Scientist: The target is an SsgA family sporulation/cell division regulator from Streptomyces: MTTSRFTPNGFVLSSVTTVPTAGGPLKVMVVSMASASLTDYRLSTHDSPGRLALSADRLDLGGNVLLYLTRLSGCVEGVFCVTFTPDKLPMPPVIPPGVFLTRVEAEQALVTSDSIVARSLRLRAEPSPP

The starting antibody Fv, numbered sequentially along each chain, is: VH: QVQLQESGPGLVKPSETLSLTCTVSGFSVSNYFLHWVRQAPGKGLEWLGVINGGGDTYYNTPFTSRLTISVDTSKNQFSLKLSSVTAADTAVYYCARQYLTVFDHWGQGTLVTVSS VL: EIVLTQSPDFQSVTPKEKVTITCRASQSVGTLLHWYQQKPDQSPKLLIKHATTLESGIPSRFSGSGSGTDFTLTINSLEAEDAATYYCQQFYTFPLTFGQGTKLEIK

Folding the sequences together gives this model.
């Protein structure tokens, strides 16, 4: 998943856990937020035999947002760039109100949210890389 | 099966260092943010600070010069040291586990009395 | 620092009556406001998370409402075991803060 601007509200990094996958247990970071907005959203899935690419000009996540991530990177306020993994958690676990990230890349196993609202949603199939 | 347990001396003399250990079972200290909270007798709850599995900390402002929180992942423990104590530091001290945005499990608490 | 002010500080209440406790934040905390119950000589226990969500195992007579700066914990039909001190707590920004507490006694 990528986005050019990620603006969370109530971002709290919680813990590390495992989620079951076809390849065995996967270690993930658990992130909670009340809501978030994402600009120039793109998600590529890694499904056999191909990939699906989902994009939107804007994505708004509303209510009880949970992200299960293997990696999160981005640039805080466009300036200071960081990468987080289950083996290297940040401190503090809270992002202050009004802080945003640019050039965000995330590897996610699962997302849950009470609502998802997309603008200019597009779906396409892509060939699997060799 | 998730359990947290505070231990340490219940009596500390003024100007000395208060030292407590939280022993954890049912989860790994390296996977959670872990907090210390205290409660003076008859008073409310006061947040002291937090540690992650890598040993990074964040302290409440009044305690930045006196408080040290540390983690020992091999023993599945984290600890608190508060230097230069006074009677105002007399309290029940709790360790707590953060899950999402809440403290889902707490230790039973240990009373530390600062007295000459 | 976000100051949480609870009201009342103390209330003596009759069983089966409705009790309302308020928590006011000095600035918005969105919905990242939680309620804890603490009985004498016990550690705090989570009751309500995210202002309105009842924690698993908590009786349905407890409910929470509010967002932003004004929050309410309600106990419908109070029971004797509800005699305790109740704290609101914000997890919106550091430092984490608690309300001063509301002590309920049964008469």
């Amino acid at each position: 998943m990528t986005t050019s601007r990620f603006t969370p509200n109530g971002f709290v990094l919680s813990s590390v856990t495992t989620v079951p996958t076809a390849g065995g247990p996967l270690k993930v970071m658990v992130v909670s937020m009340a809501s978030a907005s994402l600009t120039d959203y793109r998600l590529s899935t890694h499904d056999s035999p191909g990939r699906l690419a989902l994009s939107a000009d804007r994505l708004d996540l509303g209510g009880n947002v949970l992200l299960y991530l293997t990696r999160l990177s981005g640039c805080v306020e466009g300036v200071f760039c960081v990468t987080f993994t289950p083996d290297k958690l940040p401190m503090p676990p809270v992002i202050p109100p009004g802080v945003f990230l640019t050039r965000v890349e995330a590897e996610q196993a699962l997302v849950t949210s009470d609502s998802i609202v997309a603008r200019s949603l597009r779906l396409r199939a892509e060939p699997s890389p060799p | 099966q998730v359990q947290l347990q505070e231990s340490g001396p219940g009596l500390v003399k003024p100007s000395e260092t208060l030292s407590l250990t939280c022993t954890v079972s049912g989860f790994s200290v390296s996977n959670y943010f872990l907090h210390w909270v205290r409660q003076a007798p008859g008073k409310g709850l006061e947040w002291l600070g937090v540690i992650n599995g890598g040993g990074d900390t964040y302290y409440n402002t009044p305690f930045t010069s006196r408080l040290t929180i540390s983690v020992d992942t091999s023993k599945n423990q984290f600890s608190l040291k508060l230097s230069s104590v006074t009677a105002a530091d007399t309290a029940v001290y709790y360790c707590a586990r953060q899950y999402l945005t809440v403290f889902d499990h707490w230790g039973q608490g240990t009373l530390v009395t600062v007295s000459s | 620092e976000i100051v949480l002010t609870q009201s009342p500080d103390f209330q003596s209440v009759t069983p089966k009556e409705k009790v309302t406790i308020t928590c006011r934040a000095s600035q918005s905390v969105g919905t990242l406001l939680h309620w804890y119950q603490q009985k004498p000589d016990q550690s705090p226990k989570l009751l309500i998370k995210h202002a309105t969500t009842l924690e698993s195992g908590i009786p349905s007579r407890f409910s929470g409402s509010g967002s932003g700066t004004d929050f309410t914990l309600t106990i419908n039909s109070l029971e004797a075991e509800d005699a305790a001190t109740y704290y609101c707590q914000q997890f919106y920004t550091f430092p984490l803060t608690f309300g001063q507490g509301t002590k309920l006694e049964i008469k």

All structures and binding outcomes here are computed rather than measured.

The first step combines heavy Asp56→Glu, heavy Thr101→Asn and light Tyr92→Arg. The old residues, in CDR-H2, H3 and L3, touch target Met91, Val12 and Pro97 respectively. Do these substitutions make a better binder?

Colleague: Yes, they are predicted to, and this becomes the running best. All three contacts persist, while light Arg92 adds a hydrogen bond to target Asn9 and heavy Asn52 gains one to the backbone of target Leu89. These bonds may help, but this step alone cannot credit any one substitution.

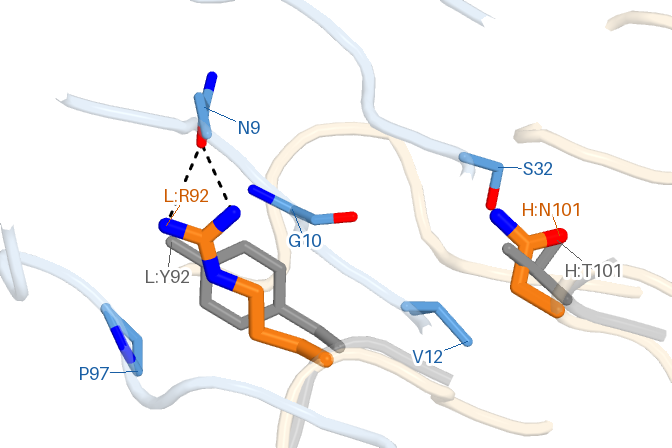
Light Tyr92→Arg and heavy Thr101→Asn near target Asn9, Val12 and Pro97, with old side chains gray, new ones orange and target residues blue. Each close-up shows one of several predicted models, with close polar atoms joined by dashes; the text counts only contacts that most of the models share.

Scientist: Heavy Asn101 rests against target Val12. Quick question: does heavy Asn101→Thr alone improve binding?

Colleague: No, predicted binding is worse, so Asn101 stays. Threonine still meets target Val12, but the bond between heavy Asn52 and target Leu89 disappears. In this background, asparagine may help indirectly, through how the loops sit.

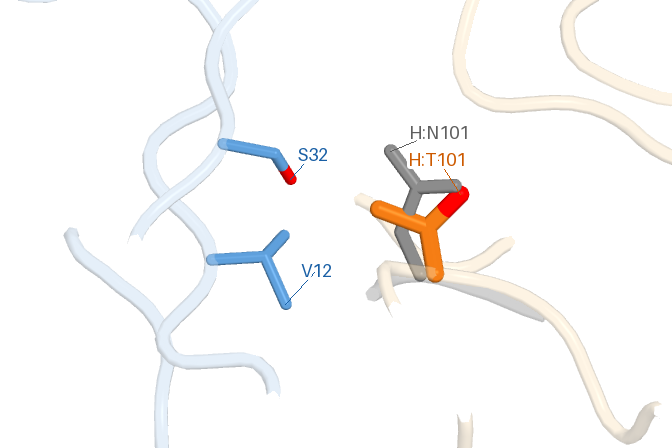
Heavy Asn101→Thr beside target Val12 and Ser32.

Scientist: Next come heavy Phe33→Asn, heavy Gly54→Ala and light Phe94→His. Phe33, in CDR-H1, contacts target Leu13, Ser14, Leu89, Met91 and Pro93. Gly54, in CDR-H2, has no stable partner, and Phe94, in CDR-L3, covers target Pro92, Pro93 and Val94. How would these change the interaction?

Colleague: They would be expected to weaken it greatly, and are dropped. The antibody can no longer be placed reliably. Taking two phenyl rings off a largely hydrophobic surface is a plausible cause, though the effects cannot be separated.

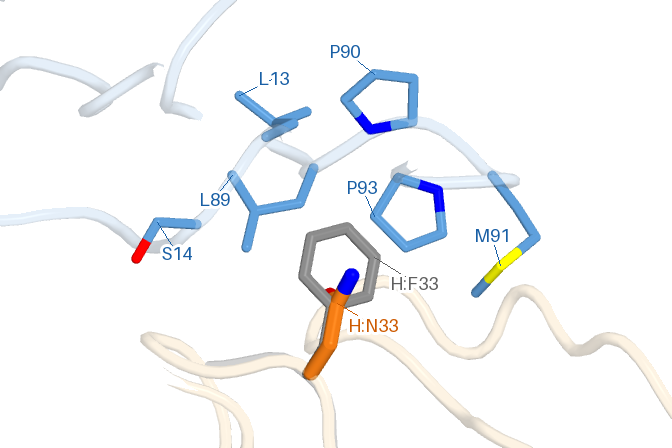
Heavy Phe33→Asn, overlaid on the earlier pose, near target Leu13, Leu89, Met91 and Pro93.

Scientist: Take heavy Phe33→Tyr, at that same patch, with light Arg92→Phe, where arginine bonds to target Asn9 and touches Pro97. Does this pair make a better binder?

Colleague: Yes, by prediction, and both carry forward. Heavy Tyr33 keeps the ring's contacts and hydrogen-bonds to the backbone of target Pro90. Light Phe92 loses the Asn9 bond but lies against target Gly10 and Pro97. Heavy Asn52 switches its bond to target Pro90, and heavy Asn101 gains one to target Ser32. A hydroxyl that adds a bond without sacrificing packing could explain the gain, but it isn't isolated.

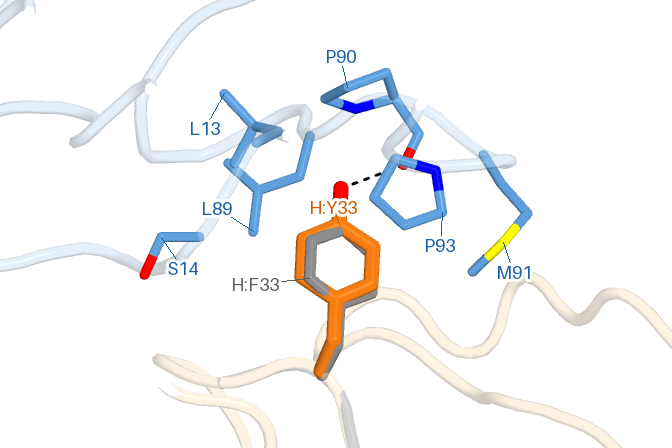
Heavy Phe33→Tyr among target Leu13, Leu89, Pro90, Met91 and Pro93.

Scientist: Now heavy Asn101→Thr comes with light Phe92→Tyr. The asparagine contacts target Val12 and Ser32, and the phenylalanine target Gly10 and Pro97. Does the antibody bind better?

Colleague: Yes, computed binding goes up, giving a new running best. Light Tyr92 retains the packing and bonds to target Asn9. Heavy Thr101 still touches target Val12, though the Ser32 bond goes, as does heavy Asn52's bond to target Pro90. Since threonine alone hurts earlier, tyrosine is the likelier contributor, but the background has changed too.

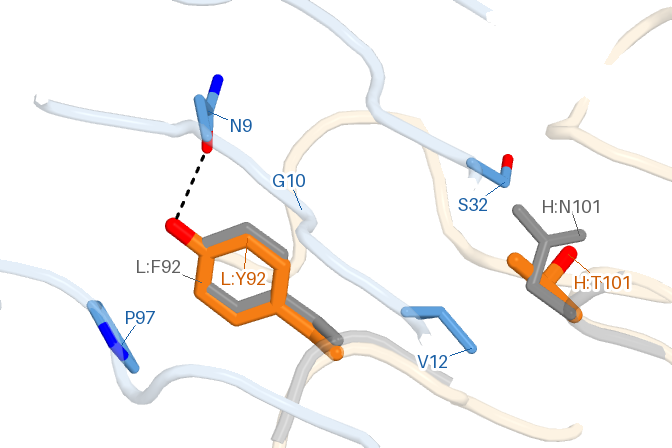
Light Phe92→Tyr and heavy Asn101→Thr with target Asn9, Gly10, Val12, Ser32 and Pro97.

Scientist: Heavy Val50, in CDR-H2, touches target Met91, and light Phe94 lies over target Pro92 to Val94. How would heavy Val50→Phe with light Phe94→Leu change the interaction?

Colleague: They would weaken it sharply, the predictions say, so neither is kept. No dependable bound arrangement emerges. Phenylalanine may crowd target Met91, or leucine may lack the flat face that suits prolines.

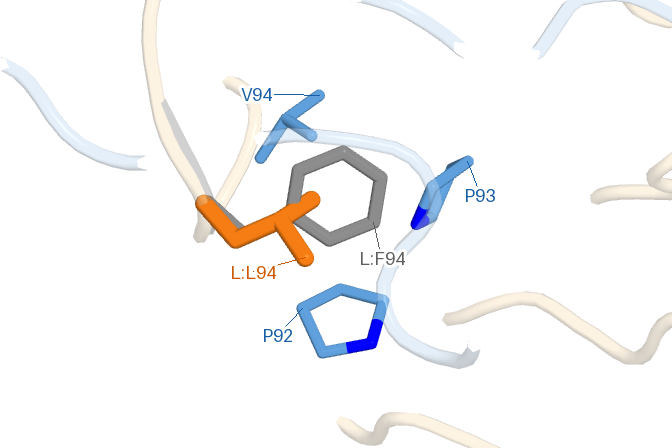
Light Phe94→Leu, overlaid on the earlier pose, beside target Pro92, Pro93 and Val94.

Scientist: Consider heavy Tyr33→Ile, Gln98→Leu and Thr101→His. Tyr33 holds the hydrophobic patch and target Pro90. In CDR-H3, Gln98 bonds to the backbone of target Leu13, and Thr101 touches target Val12. Do these make a better binder?

Colleague: No, a far worse one by prediction, and the running best stands. The complex is too uncertain to read contacts from. Isoleucine and leucine cannot make the old side-chain hydrogen bonds, and histidine is bulkier than threonine, so any of them could contribute.

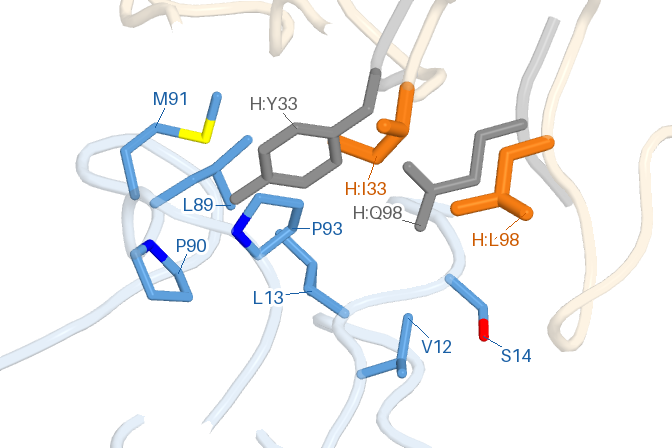
Heavy Tyr33→Ile and Gln98→Leu near target Leu13, Pro90, Met91 and Pro93.

Scientist: Does heavy Tyr33→Val alone, replacing the ring between target Leu13 and the Pro90 loop, improve binding?

Colleague: No, modelled binding is much worse, so tyrosine stays. There is no trustworthy placement on the target. Valine is hydrophobic, but probably too short to bridge the target's strand and loop.

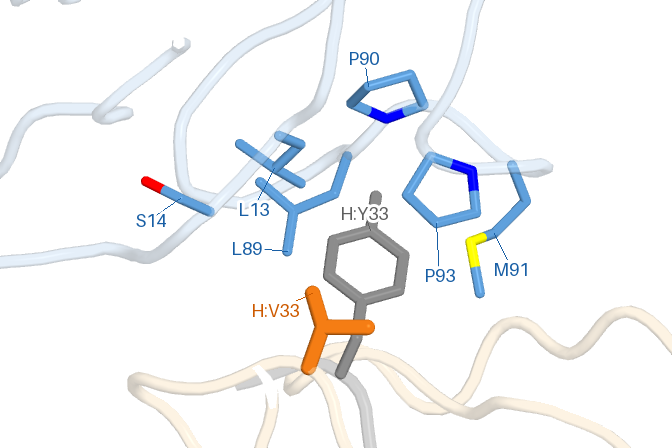
Heavy Tyr33→Val with target Leu13, Leu89, Pro90 and Met91.

Scientist: Heavy Tyr58, in CDR-H2, leans on target Met91 and Pro92, while heavy Gln98 bonds to target Leu13. How would Tyr58→Lys with Gln98→Asn change things?

Colleague: They would greatly weaken predicted binding, and are set aside. Lys58 keeps only target Met91, and Asn98 merely grazes target Ser15. The antibody shifts, gaining some packing elsewhere, but heavy Leu100 loses its backbone bond to target Ser14, and heavy Thr101 and light Leu32 leave target Val12 and Gly10. The shorter amide may fail to reach the strand, though the missing ring could also matter.

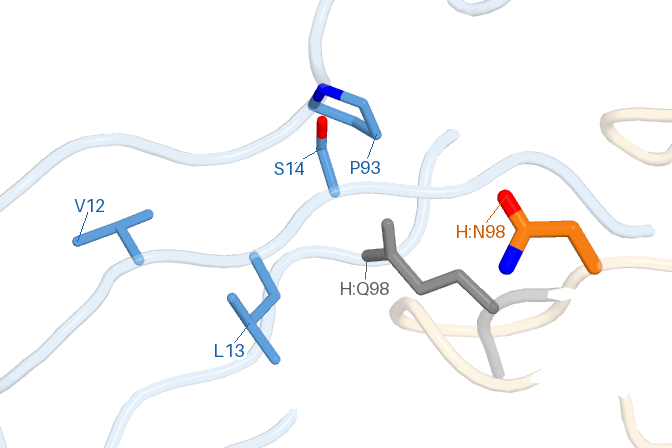
Heavy Gln98→Asn near target Val12, Leu13, Ser14 and Pro93.

Scientist: Does heavy Gln98→Val by itself, at that bond to target Leu13, make a better binder?

Colleague: No, the prediction is a far worse one, so glutamine remains. Valine only brushes target Ser14, and new packing of heavy Tyr99 against target Ser15 doesn't compensate. This suggests that glutamine's bond to the strand backbone is an anchor.

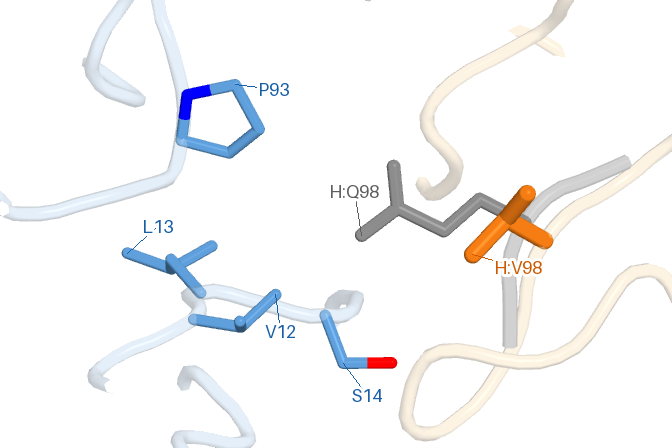
Heavy Gln98→Val beside target Val12, Leu13 and Ser14.

Scientist: Heavy Tyr33→Trp puts a larger ring where tyrosine meets the hydrophobic patch and bonds to target Pro90. Does it bind better?

Colleague: No, it is expected to bind far worse, and isn't kept. Its position on the target is unresolved. With valine also faring badly, the site seems to need a particular size and shape, which a single six-membered ring supplies.

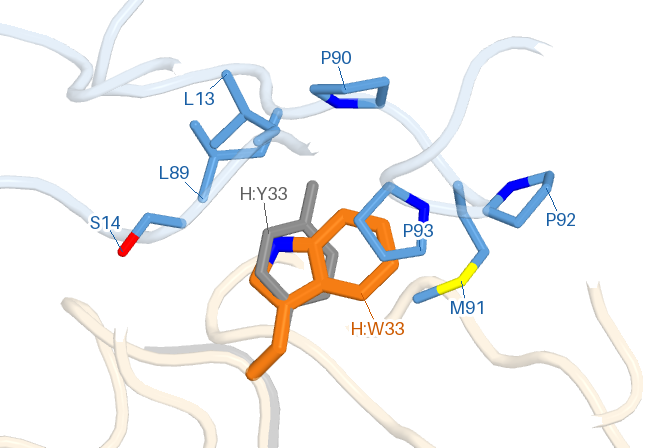
Heavy Tyr33→Trp, overlaid on the earlier pose, among target Leu13, Ser14 and Leu89 to Pro93.

Scientist: Light Gly30, in CDR-L1, makes no lasting contact with the target. How would Gly30→Ser change the interaction?

Colleague: It would strengthen it, as computed, and this becomes the running best. Serine hydrogen-bonds to target Asn9. Its small hydroxyl side chain probably supplies a partner for that amide where glycine has no side chain to offer.

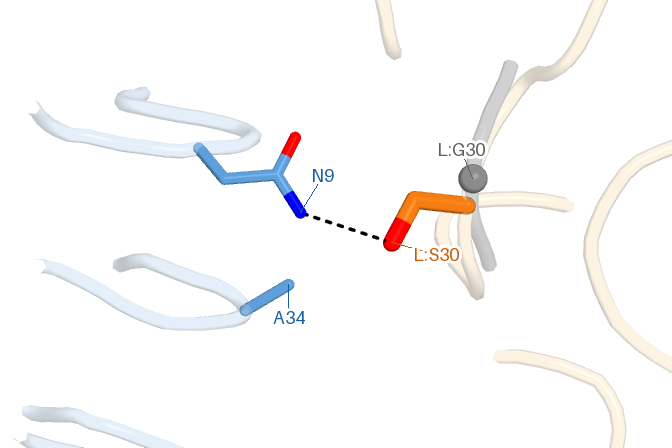
Light Gly30→Ser with target Asn9 and Ala34.

Scientist: Light Tyr92 also bonds to target Asn9, and sits against it, Gly10 and Pro97. Does Tyr92→Phe make a better binder?

Colleague: No, it's predicted to be about the same, so tyrosine stays. Phenylalanine loses target Asn9 but keeps Gly10 and Pro97, and heavy Tyr33 gains packing against target Pro90. The hydroxyl may be dispensable now that light Ser30 engages Asn9.

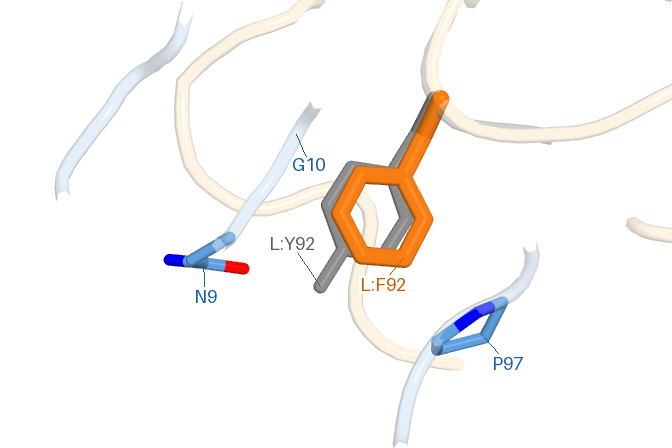
Light Tyr92→Phe beside target Asn9, Gly10 and Pro97.

Scientist: In the running best, heavy Asn52 of CDR-H2 bonds to the backbone of target Leu89 and touches Met91. Does Asn52→Glu improve binding?

Colleague: No, computed binding stays about level, and asparagine is retained. Glutamate lies against target Leu89 and Met91 without the bond, while heavy Leu100 loses target Leu66. The new packing may offset those losses.

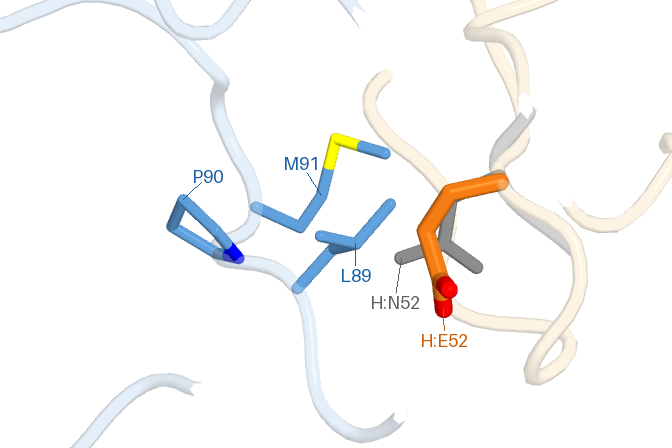
Heavy Asn52→Glu near target Leu89, Pro90 and Met91.

Scientist: Heavy Thr57, in the same loop, hardly reaches target Met91. How would Thr57→Ile change the interaction?

Colleague: It likely wouldn't, going by the prediction, and the running best is unchanged. Isoleucine makes the same glancing contact, so its extra hydrophobic surface probably goes unused.

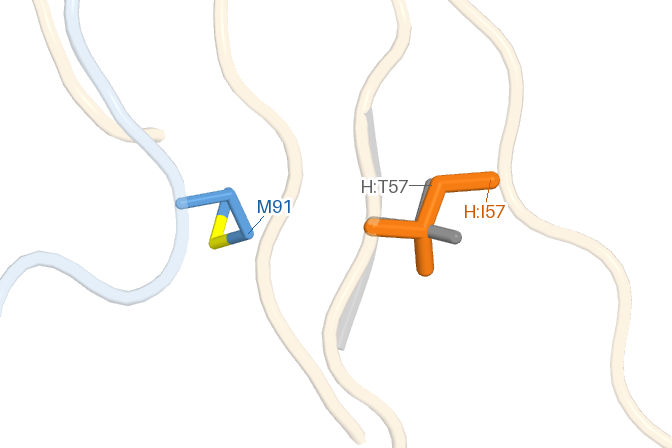
Heavy Thr57→Ile beside target Met91.

Scientist: Now take heavy Tyr33→Phe, heavy Glu56→Gly and light Ser30→Gly. Tyr33 and Ser30 bond to target Pro90 and Asn9 respectively, and Glu56 touches target Met91. Do these make a better binder?

Colleague: No, a much worse one in the predictions, so none is kept. No binding geometry is convincing. Losing two hydroxyls and a packing side chain together may be too much, and glycine could loosen CDR-H2. Earlier designs dock with heavy Phe33 and light Gly30, which casts suspicion on heavy Gly56 without isolating it.

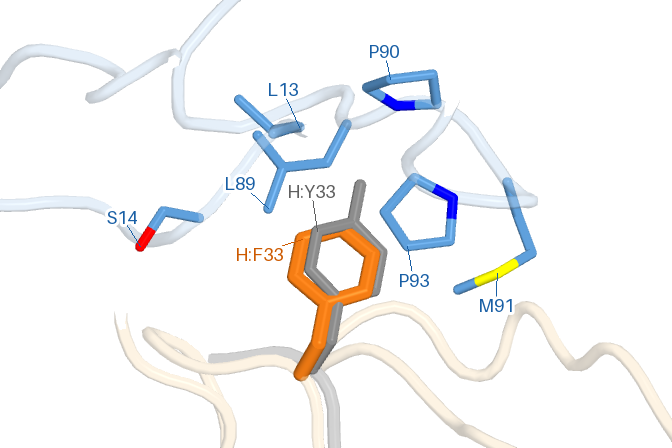
Heavy Tyr33→Phe among target Leu13, Leu89, Pro90, Met91 and Pro93.

Scientist: Which design ranks best overall?

Colleague: The one from the light Gly30→Ser step: VH: QVQLQESGPGLVKPSETLSLTCTVSGFSVSNYYLHWVRQAPGKGLEWLGVINGGGETYYNTPFTSRLTISVDTSKNQFSLKLSSVTAADTAVYYCARQYLTVFDHWGQGTLVTVSS VL: EIVLTQSPDFQSVTPKEKVTITCRASQSVSTLLHWYQQKPDQSPKLLIKHATTLESGIPSRFSGSGSGTDFTLTINSLEAEDAATYYCQQFYTFPLTFGQGTKLEIK

It differs from the start by heavy Phe33→Tyr, heavy Asp56→Glu and light Gly30→Ser. Its predicted binding is far better, and its interface is modelled with confidence.

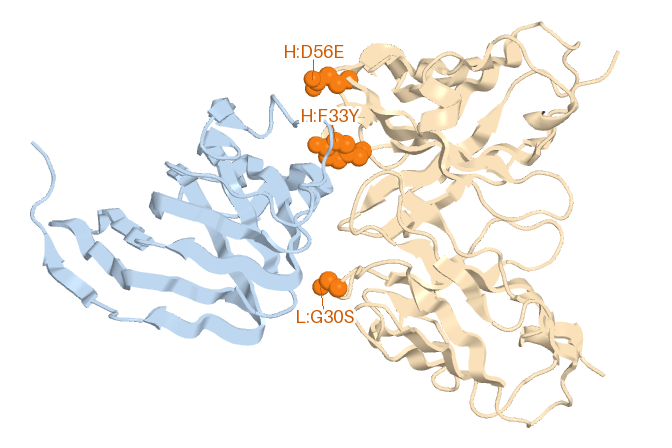
The whole final complex, with the target pale blue, the binder pale orange and side chains that differ from the start as orange spheres.

Scientist: So what does this target want from a binder?

Colleague: The predictions favor hydrogen bonds along its strand, from heavy Gln98 to target Leu13, and from the backbones of heavy Leu100 and Asn31 to target Ser14 and Val16. They favor aromatic rings against its proline-rich loop: heavy Tyr33 bridging to the strand, with heavy Tyr58 and light Phe91 and Phe94 alongside. Near target Asn9, they prefer a small polar serine at light 30, with either tyrosine or phenylalanine at light 92.

Heavy 52 tolerates glutamate and heavy 57 isoleucine, while the choice at heavy 101 may depend on its surroundings. The clearest things to avoid are shrinking or enlarging the side chain at heavy 33 much beyond a single ring, and losing the long amide at heavy 98. Bulk at heavy 50, glycine at heavy 56, and replacing the rings at heavy 58 or light 94 also look unfavorable, though that evidence comes only from combined substitutions.